# Substitutions in a minibinder against a DUF1905 protein

Target, a DUF1905 domain-containing protein from Alphaproteobacteria: MKGRSALPLVETLTHTGPLWRWTGESGSGTWHFLTIDGEAGEALSGTAVMRKLEGTSRGFGSIKVKARIGESAFATSVFPSRSGNGWLLPIKAAVRKAEGLAEGDIVEVMLEF

Starting binder, 84 residues: KKKKIKKKLKKKFSLKNKKNLKKYFKPMLIIMLGPDAVTDKEYEKLYKKFSKNDEDVIEDLEDFMDARIDDLADEIEEEEEEEQ

Modelled complex:
Amino acid sequence: MKGRSALPLVETLTHTGPLWRWTGESGSGTWHFLTIDGEAGEALSGTAVMRKLEGTSRGFGSIKVKARIGESAFATSVFPSRSGNGWLLPIKAAVRKAEGLAEGDIVEVMLEF
Amino acid sequence: KKKKIKKKLKKKFSLKNKKNLKKYFKPMLIIMLGPDAVTDKEYEKLYKKFSKNDEDVIEDLEDFMDARIDDLADEIEEEEEEEQ
């Protein structure tokens, strides 16, 4: 194996995509998400497979992440998305206001998991 | 201010209340699987499976609900600021 013994190096995966809004039936509410697909989505899926093999998978197969958008850092879970072929990252109002985000905006997020 | 609003909302939408739990389980499934992938029959089957105290599923729903509560608290705070 080559120089992969550099254990302190923590890889931060970056994803860019549109912020989208989901509104449920009356009384259930509204959520805002980024869909994490592409390379970051594949990394999340690989992590999910490894955790399932290790017996450490949780709930609906969610993965806890640390996320950063601009200057906002937050911890949450990403949820597997069958319909979107990726992972759903909820984006709270506090983050959207701090970073000036609206539905339809193209957002860059950095993820650690 | 927002912290107080969020604290009240967390009590109101507590997942210890089975009514809340059942109400928000379906939107989570629809978001994850798509609206056409979950029949009423499949929803009830999955909810019965969940109701056997799968704590990881409850924890996932809590993270899902935190995003909802944060959005609602922000809306209430904005309304209060506009009213002066």

The site combines strand aromatics (Trp22, Trp31, Phe33, Phe79), a loop bearing Arg58 and Phe60, and a basic patch (Lys92, Arg96, Lys97). Binder helix 2 starts with mainly hydrophobic contacts, and helix 4 with many acidic ones. All structures and binding outcomes here are computed, and none has been measured.

Each step modifies the template, meaning the best design so far, and is compared with it.

## 1. K23S and F64W

With K23S and F64W, the design ranks worse. In the template, binder Lys23 only grazes target Gly27, whereas Phe64 in helix 4 packs against target Trp31 and Phe79. The variant has no reliable pose. Tryptophan may be too bulky here, although the substitutions are not tested separately.

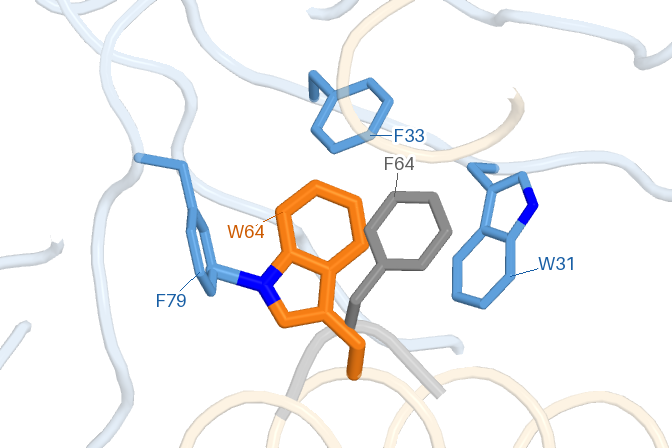
F64W near target Trp31, Phe33 and Phe79, with the old side chain gray, the new one orange and target residues blue. In every panel, a dashed line is a polar contact in that particular model; the text counts only contacts that most of the models share.

## 2. L33G and F64V

Combining L33G with F64V is predicted to be harmful, and the model cannot place the binder with confidence. Glycine removes the helix 2 side chain resting on target Arg82, while valine offers less surface to target Trp31 and Phe79. Position 64 may need phenylalanine's particular size, but both replacements come with a second change.

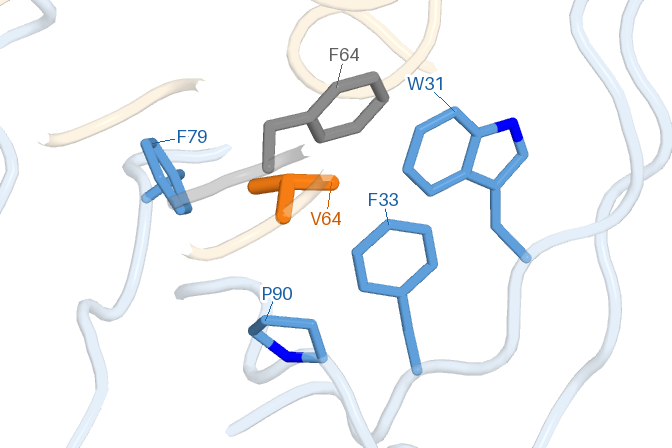
F64V beside target Trp31, Phe33, Phe79 and Pro90.

## 3. D63M and D66A

D63M with D66A is less likely to bind, by the model. Binder Asp63 forms a salt bridge with target Lys64 and a hydrogen bond with Ser77, while Asp66 lies at the edge of target Lys92. No dependable pose remains, plausibly because helix 4 loses acidic groups that face a basic surface.

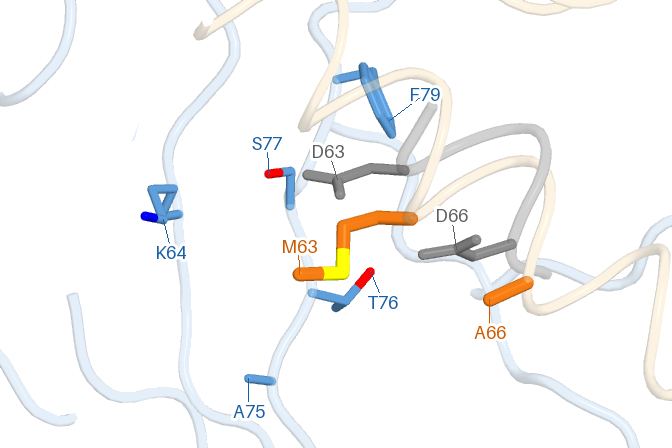
D63M and D66A near target Lys64, Thr76, Ser77 and Phe79.

## 4. D56M and V57I

D56M and V57I leave the ranking about level and are not kept. Like their helix 4 predecessors, Met56 packs on target Arg58 and Ile57 on Gly59 and Phe60. That preserved packing may explain the tolerance, although binder Asp70 and Asp71 lose some contacts.

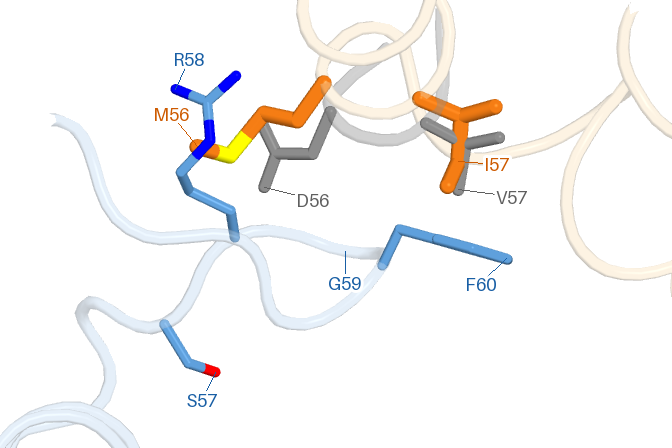
V57I and D56M along target Arg58, Gly59 and Phe60.

## 5. I30G and R68T

The pair I30G and R68T is predicted to be harmless, and the template stands. Binder position 30 loses its packing on target Trp22. Thr68 keeps the arginine's contact with target Trp31 and trades Gly29 packing for a hydrogen bond to the Thr30 backbone. Both original side chains may be dispensable, or gains may offset losses.

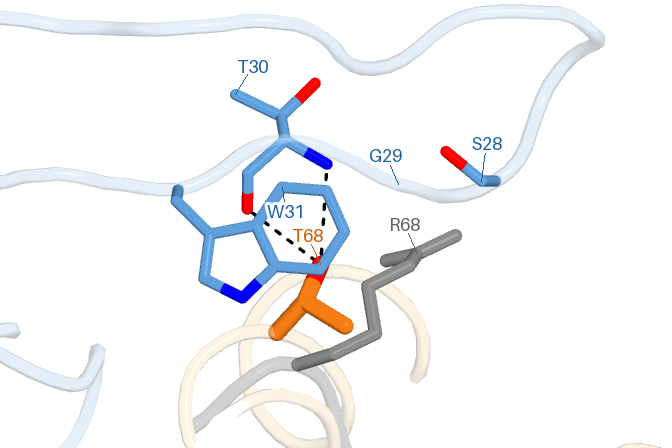
R68T beside target Gly29, Thr30 and Trp31.

## 6. M28L and L33Y

With M28L and L33Y, the modelled interface improves greatly, and this design becomes the template. Both helix 2 positions keep their partners: target Phe60 and Phe79 for Leu28, and Arg82 for Tyr33. Binder Met32 gains a backbone hydrogen bond with target Ser83, and Asp56 a salt bridge with Arg58. Leucine is less flexible than methionine, and an aromatic ring suits arginine's flat charged group, so either could contribute.

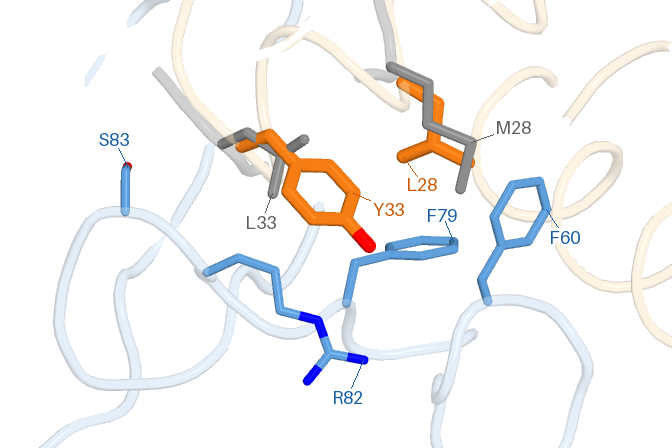
M28L and L33Y with target Phe60, Phe79, Arg82 and Ser83.

## 7. L28I and A67S

Predicted binding is much weaker after L28I and A67S. Ile28 no longer holds target Phe60 and Phe79, and binder Pro27 and Ile30 lose Trp22. In helix 4, Ala67 packed on target Lys92, but Ser67 only brushes it and nearby residues. Isoleucine's branching near the backbone may fit poorly where methionine and leucine both pack, though the polar serine could share responsibility.

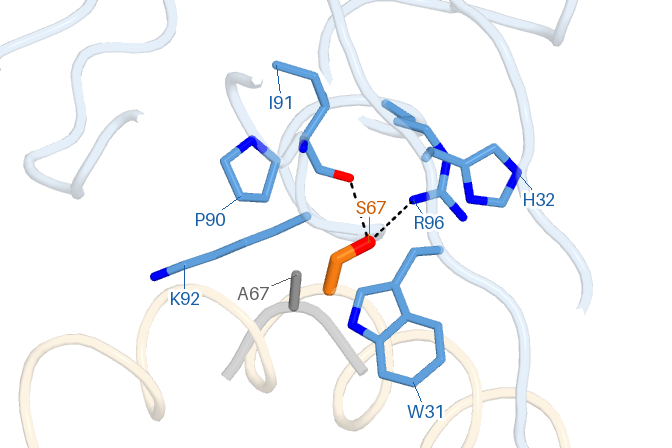
A67S near target Trp31, His32, Ile91 and Lys92.

## 8. Y24S

Y24S ranks better and is carried forward. The helix 2 tyrosine made only marginal contact with target Ser28, and serine makes no lasting contact. Elsewhere, binder Tyr33 gains a hydrogen bond to target Arg82, while binder Glu78 loses its salt bridge with Lys97. These changes do not clearly explain the gain.

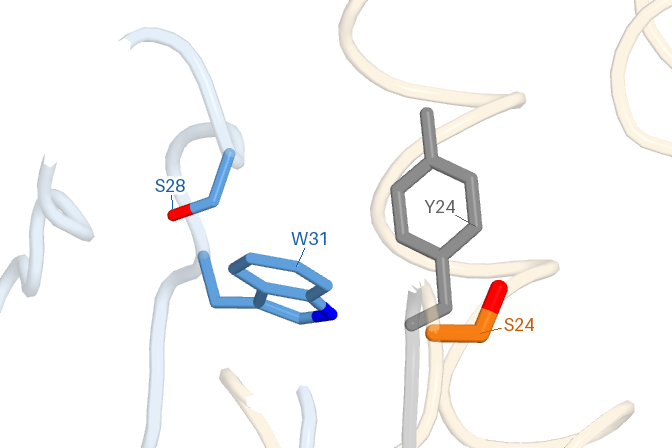
Y24S near target Ser28 and Trp31.

## 9. P27T and D60E

P27T together with D60E is predicted to be helpful, and both enter the template. Binder Thr27 retains proline's packing on target Trp22 and Trp31 but leaves Ser28. Glu60 gives up aspartate's salt bridges with target Arg58 and Lys64 and its contact with Ser77. It instead hydrogen-bonds to the backbone of target Gly59, Phe60 and Ser62, keeping the bond to the Ser62 side chain. Its extra length probably lets the carboxylate reach the loop's amides, although Thr27 may also contribute.

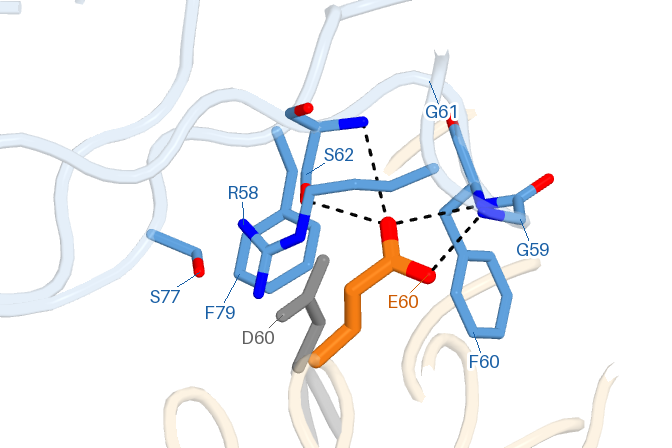
D60E against target Arg58, Gly59, Phe60, Ser62 and Phe79.

## 10. D56E

D56E makes no clear difference to the ranking and is dropped. Binder Asp56 packs on target Arg58, whereas glutamate only skims Arg58 and Gly59. Together with the earlier methionine variant, this suggests a permissive position.

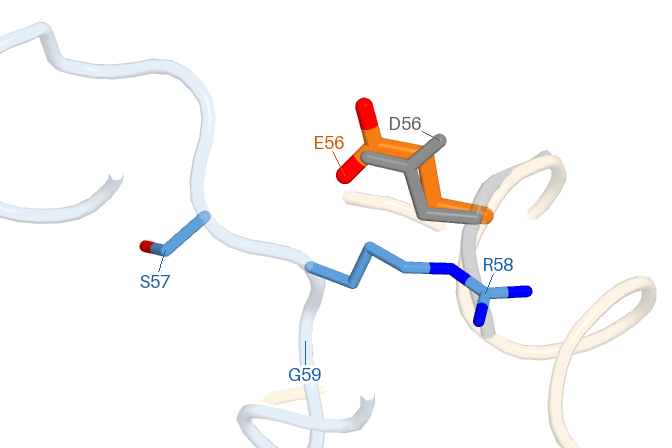
D56E beside target Ser57, Arg58 and Gly59.

## 11. E59S

Predicted binding is essentially unchanged by E59S, so the template stays. Binder Glu59 forms salt bridges with target Arg58 and Lys64, while serine offers just a hydrogen bond to Arg58. These charge pairs appear to add little, perhaps because water competes for them.

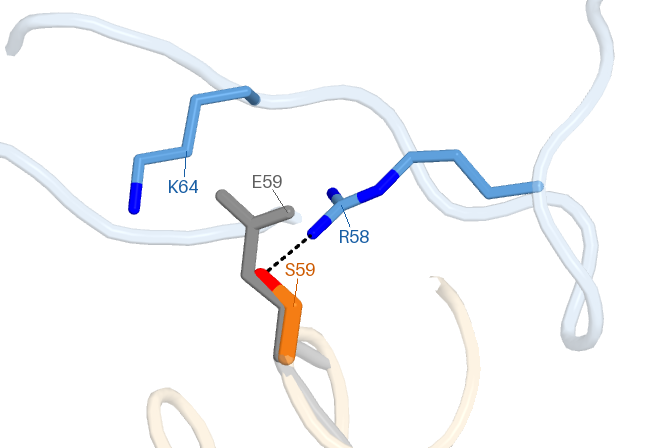
E59S with target Arg58 and Lys64.

## 12. K10R and P35N

With K10R and P35N, the design ranks far worse and has no trustworthy pose. Neither binder Lys10 in helix 1 nor Pro35 in the loop after helix 2 touches the target consistently, so direct contacts do not explain the result. Losing proline's rigidity may alter the loop.

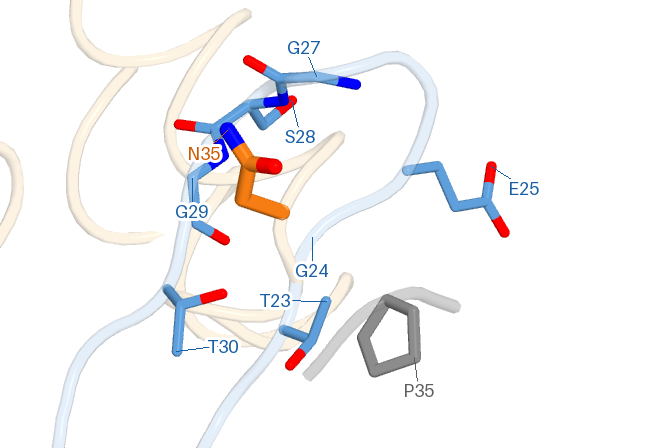
P35N, with the variant overlaid on the template's pose, near target Thr23, Glu25, Ser28 and Thr30.

## 13. D54K and D56E

D54K plus D56E ranks about the same as the template and is not adopted. Binder position 54 stays clear of the target with either charge, and Glu56 slips from target Arg58 to the fringe of Gly59. Binder Glu59 loses its salt bridges, again suggesting that they are optional.

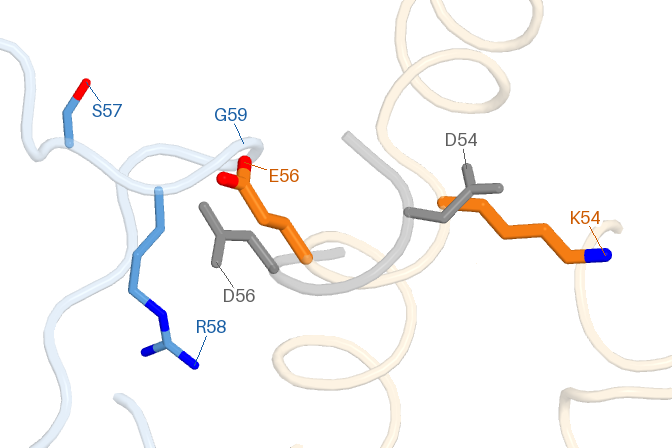
D56E and D54K near target Ser57, Arg58 and Gly59.

## 14. F50S and R68K

F50S and R68K are jointly predicted to be harmless, leaving the template in place. Ser50 in helix 3 loses the phenylalanine's contact with target Gly59. Lys68 still packs on target Trp31 and exchanges Gly29 packing for a hydrogen bond to the Ser28 backbone. As with threonine, the retained Trp31 contact may help explain the tolerance.

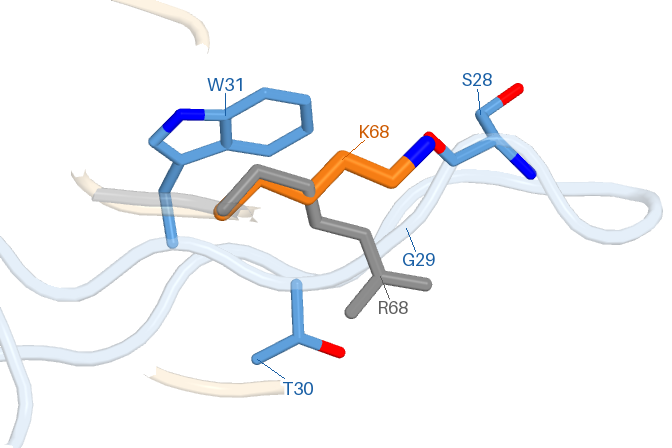
R68K beside target Ser28, Gly29 and Trp31.

## 15. P35N

With P35N alone, the modelled interface deteriorates sharply. Unlike the proline, binder Asn35 engages the target, hydrogen-bonding with Ser81, Arg82 and Ser83. However, the pose shifts, and binder Met32 loses its packing on target Phe79 and its backbone bond with Arg82. Proline probably supports the loop shape that positions Met32, and its loss could account for step 12 as well.

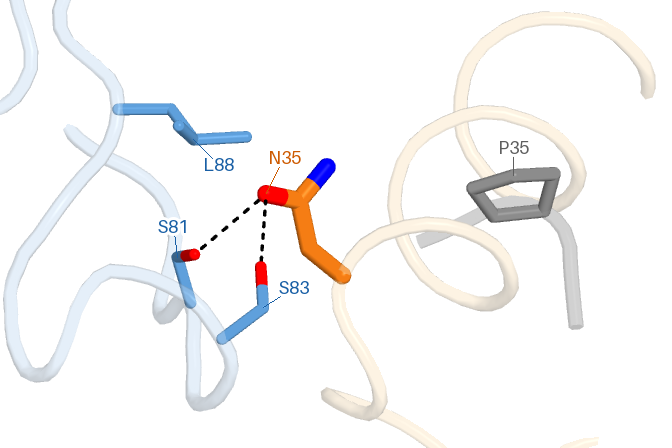
P35N near target Ser81, Ser83 and Leu88, with the template binder overlaid on the variant's pose.

## 16. E60D and R68S

E60D with R68S is less likely to bind, by the model, and is discarded. Binder Asp60 regains a salt bridge with target Arg58 but loses the hydrogen bonds to the loop backbone. Ser68 keeps contact with target Trp31 but not Gly29. Since position 68 tolerated other residues, the shorter acid is the likelier cause, though it is not isolated.

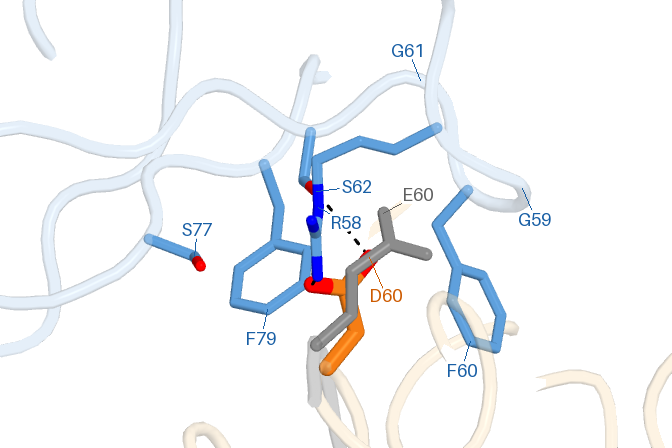
E60D against target Arg58, Gly59, Phe60, Ser62 and Phe79.

## What the predictions favor

The best design comes from step 9 and carries Y24S, P27T, M28L, L33Y and D60E. It ranks far better than the start and has a confidently predicted interface.

Final sequence: KKKKIKKKLKKKFSLKNKKNLKKSFKTLLIIMYGPDAVTDKEYEKLYKKFSKNDEDVIEELEDFMDARIDDLADEIEEEEEEEQ

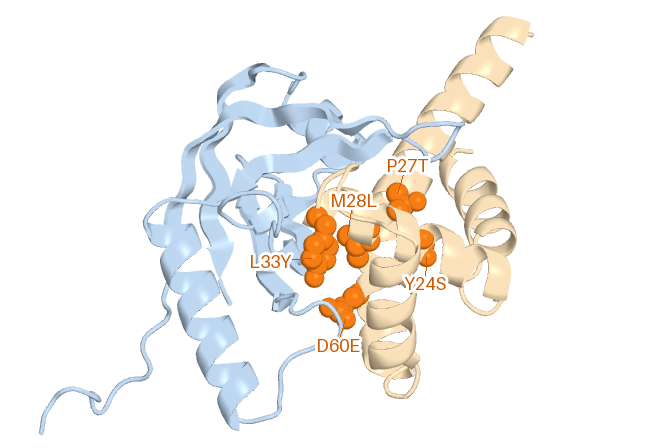
The final complex, with the target pale blue, the binder pale orange and side chains that differ from the start as orange spheres.

The predictions favor hydrophobic cover for the target's aromatics. Binder Leu28 and Met32 cover target Phe60 and Phe79, binder Ile31 meets Trp22, Trp31 and Phe33, and binder Phe64 contacts Trp31 and Phe79. Binder Tyr33 lies against target Arg82, and serine is preferred to tyrosine at binder position 24.

On helix 4, the favored design uses Glu60 to reach the backbone of the target's Gly59–Ser62 loop and Asp63 to pair with target Lys64 and Ser77. Binder Asp66, Asp70, Asp71 and Asp74 face the basic patch, though the last three are never varied. Binder positions 54, 56, 59 and 68 appear more forgiving.

The clearest change to avoid is replacing binder Pro35 with asparagine, despite the added hydrogen bonds. Paired substitutions also caution against resizing Phe64, shortening Glu60, neutralizing Asp63 and Asp66, or introducing Ile28, Gly33 or Ser67.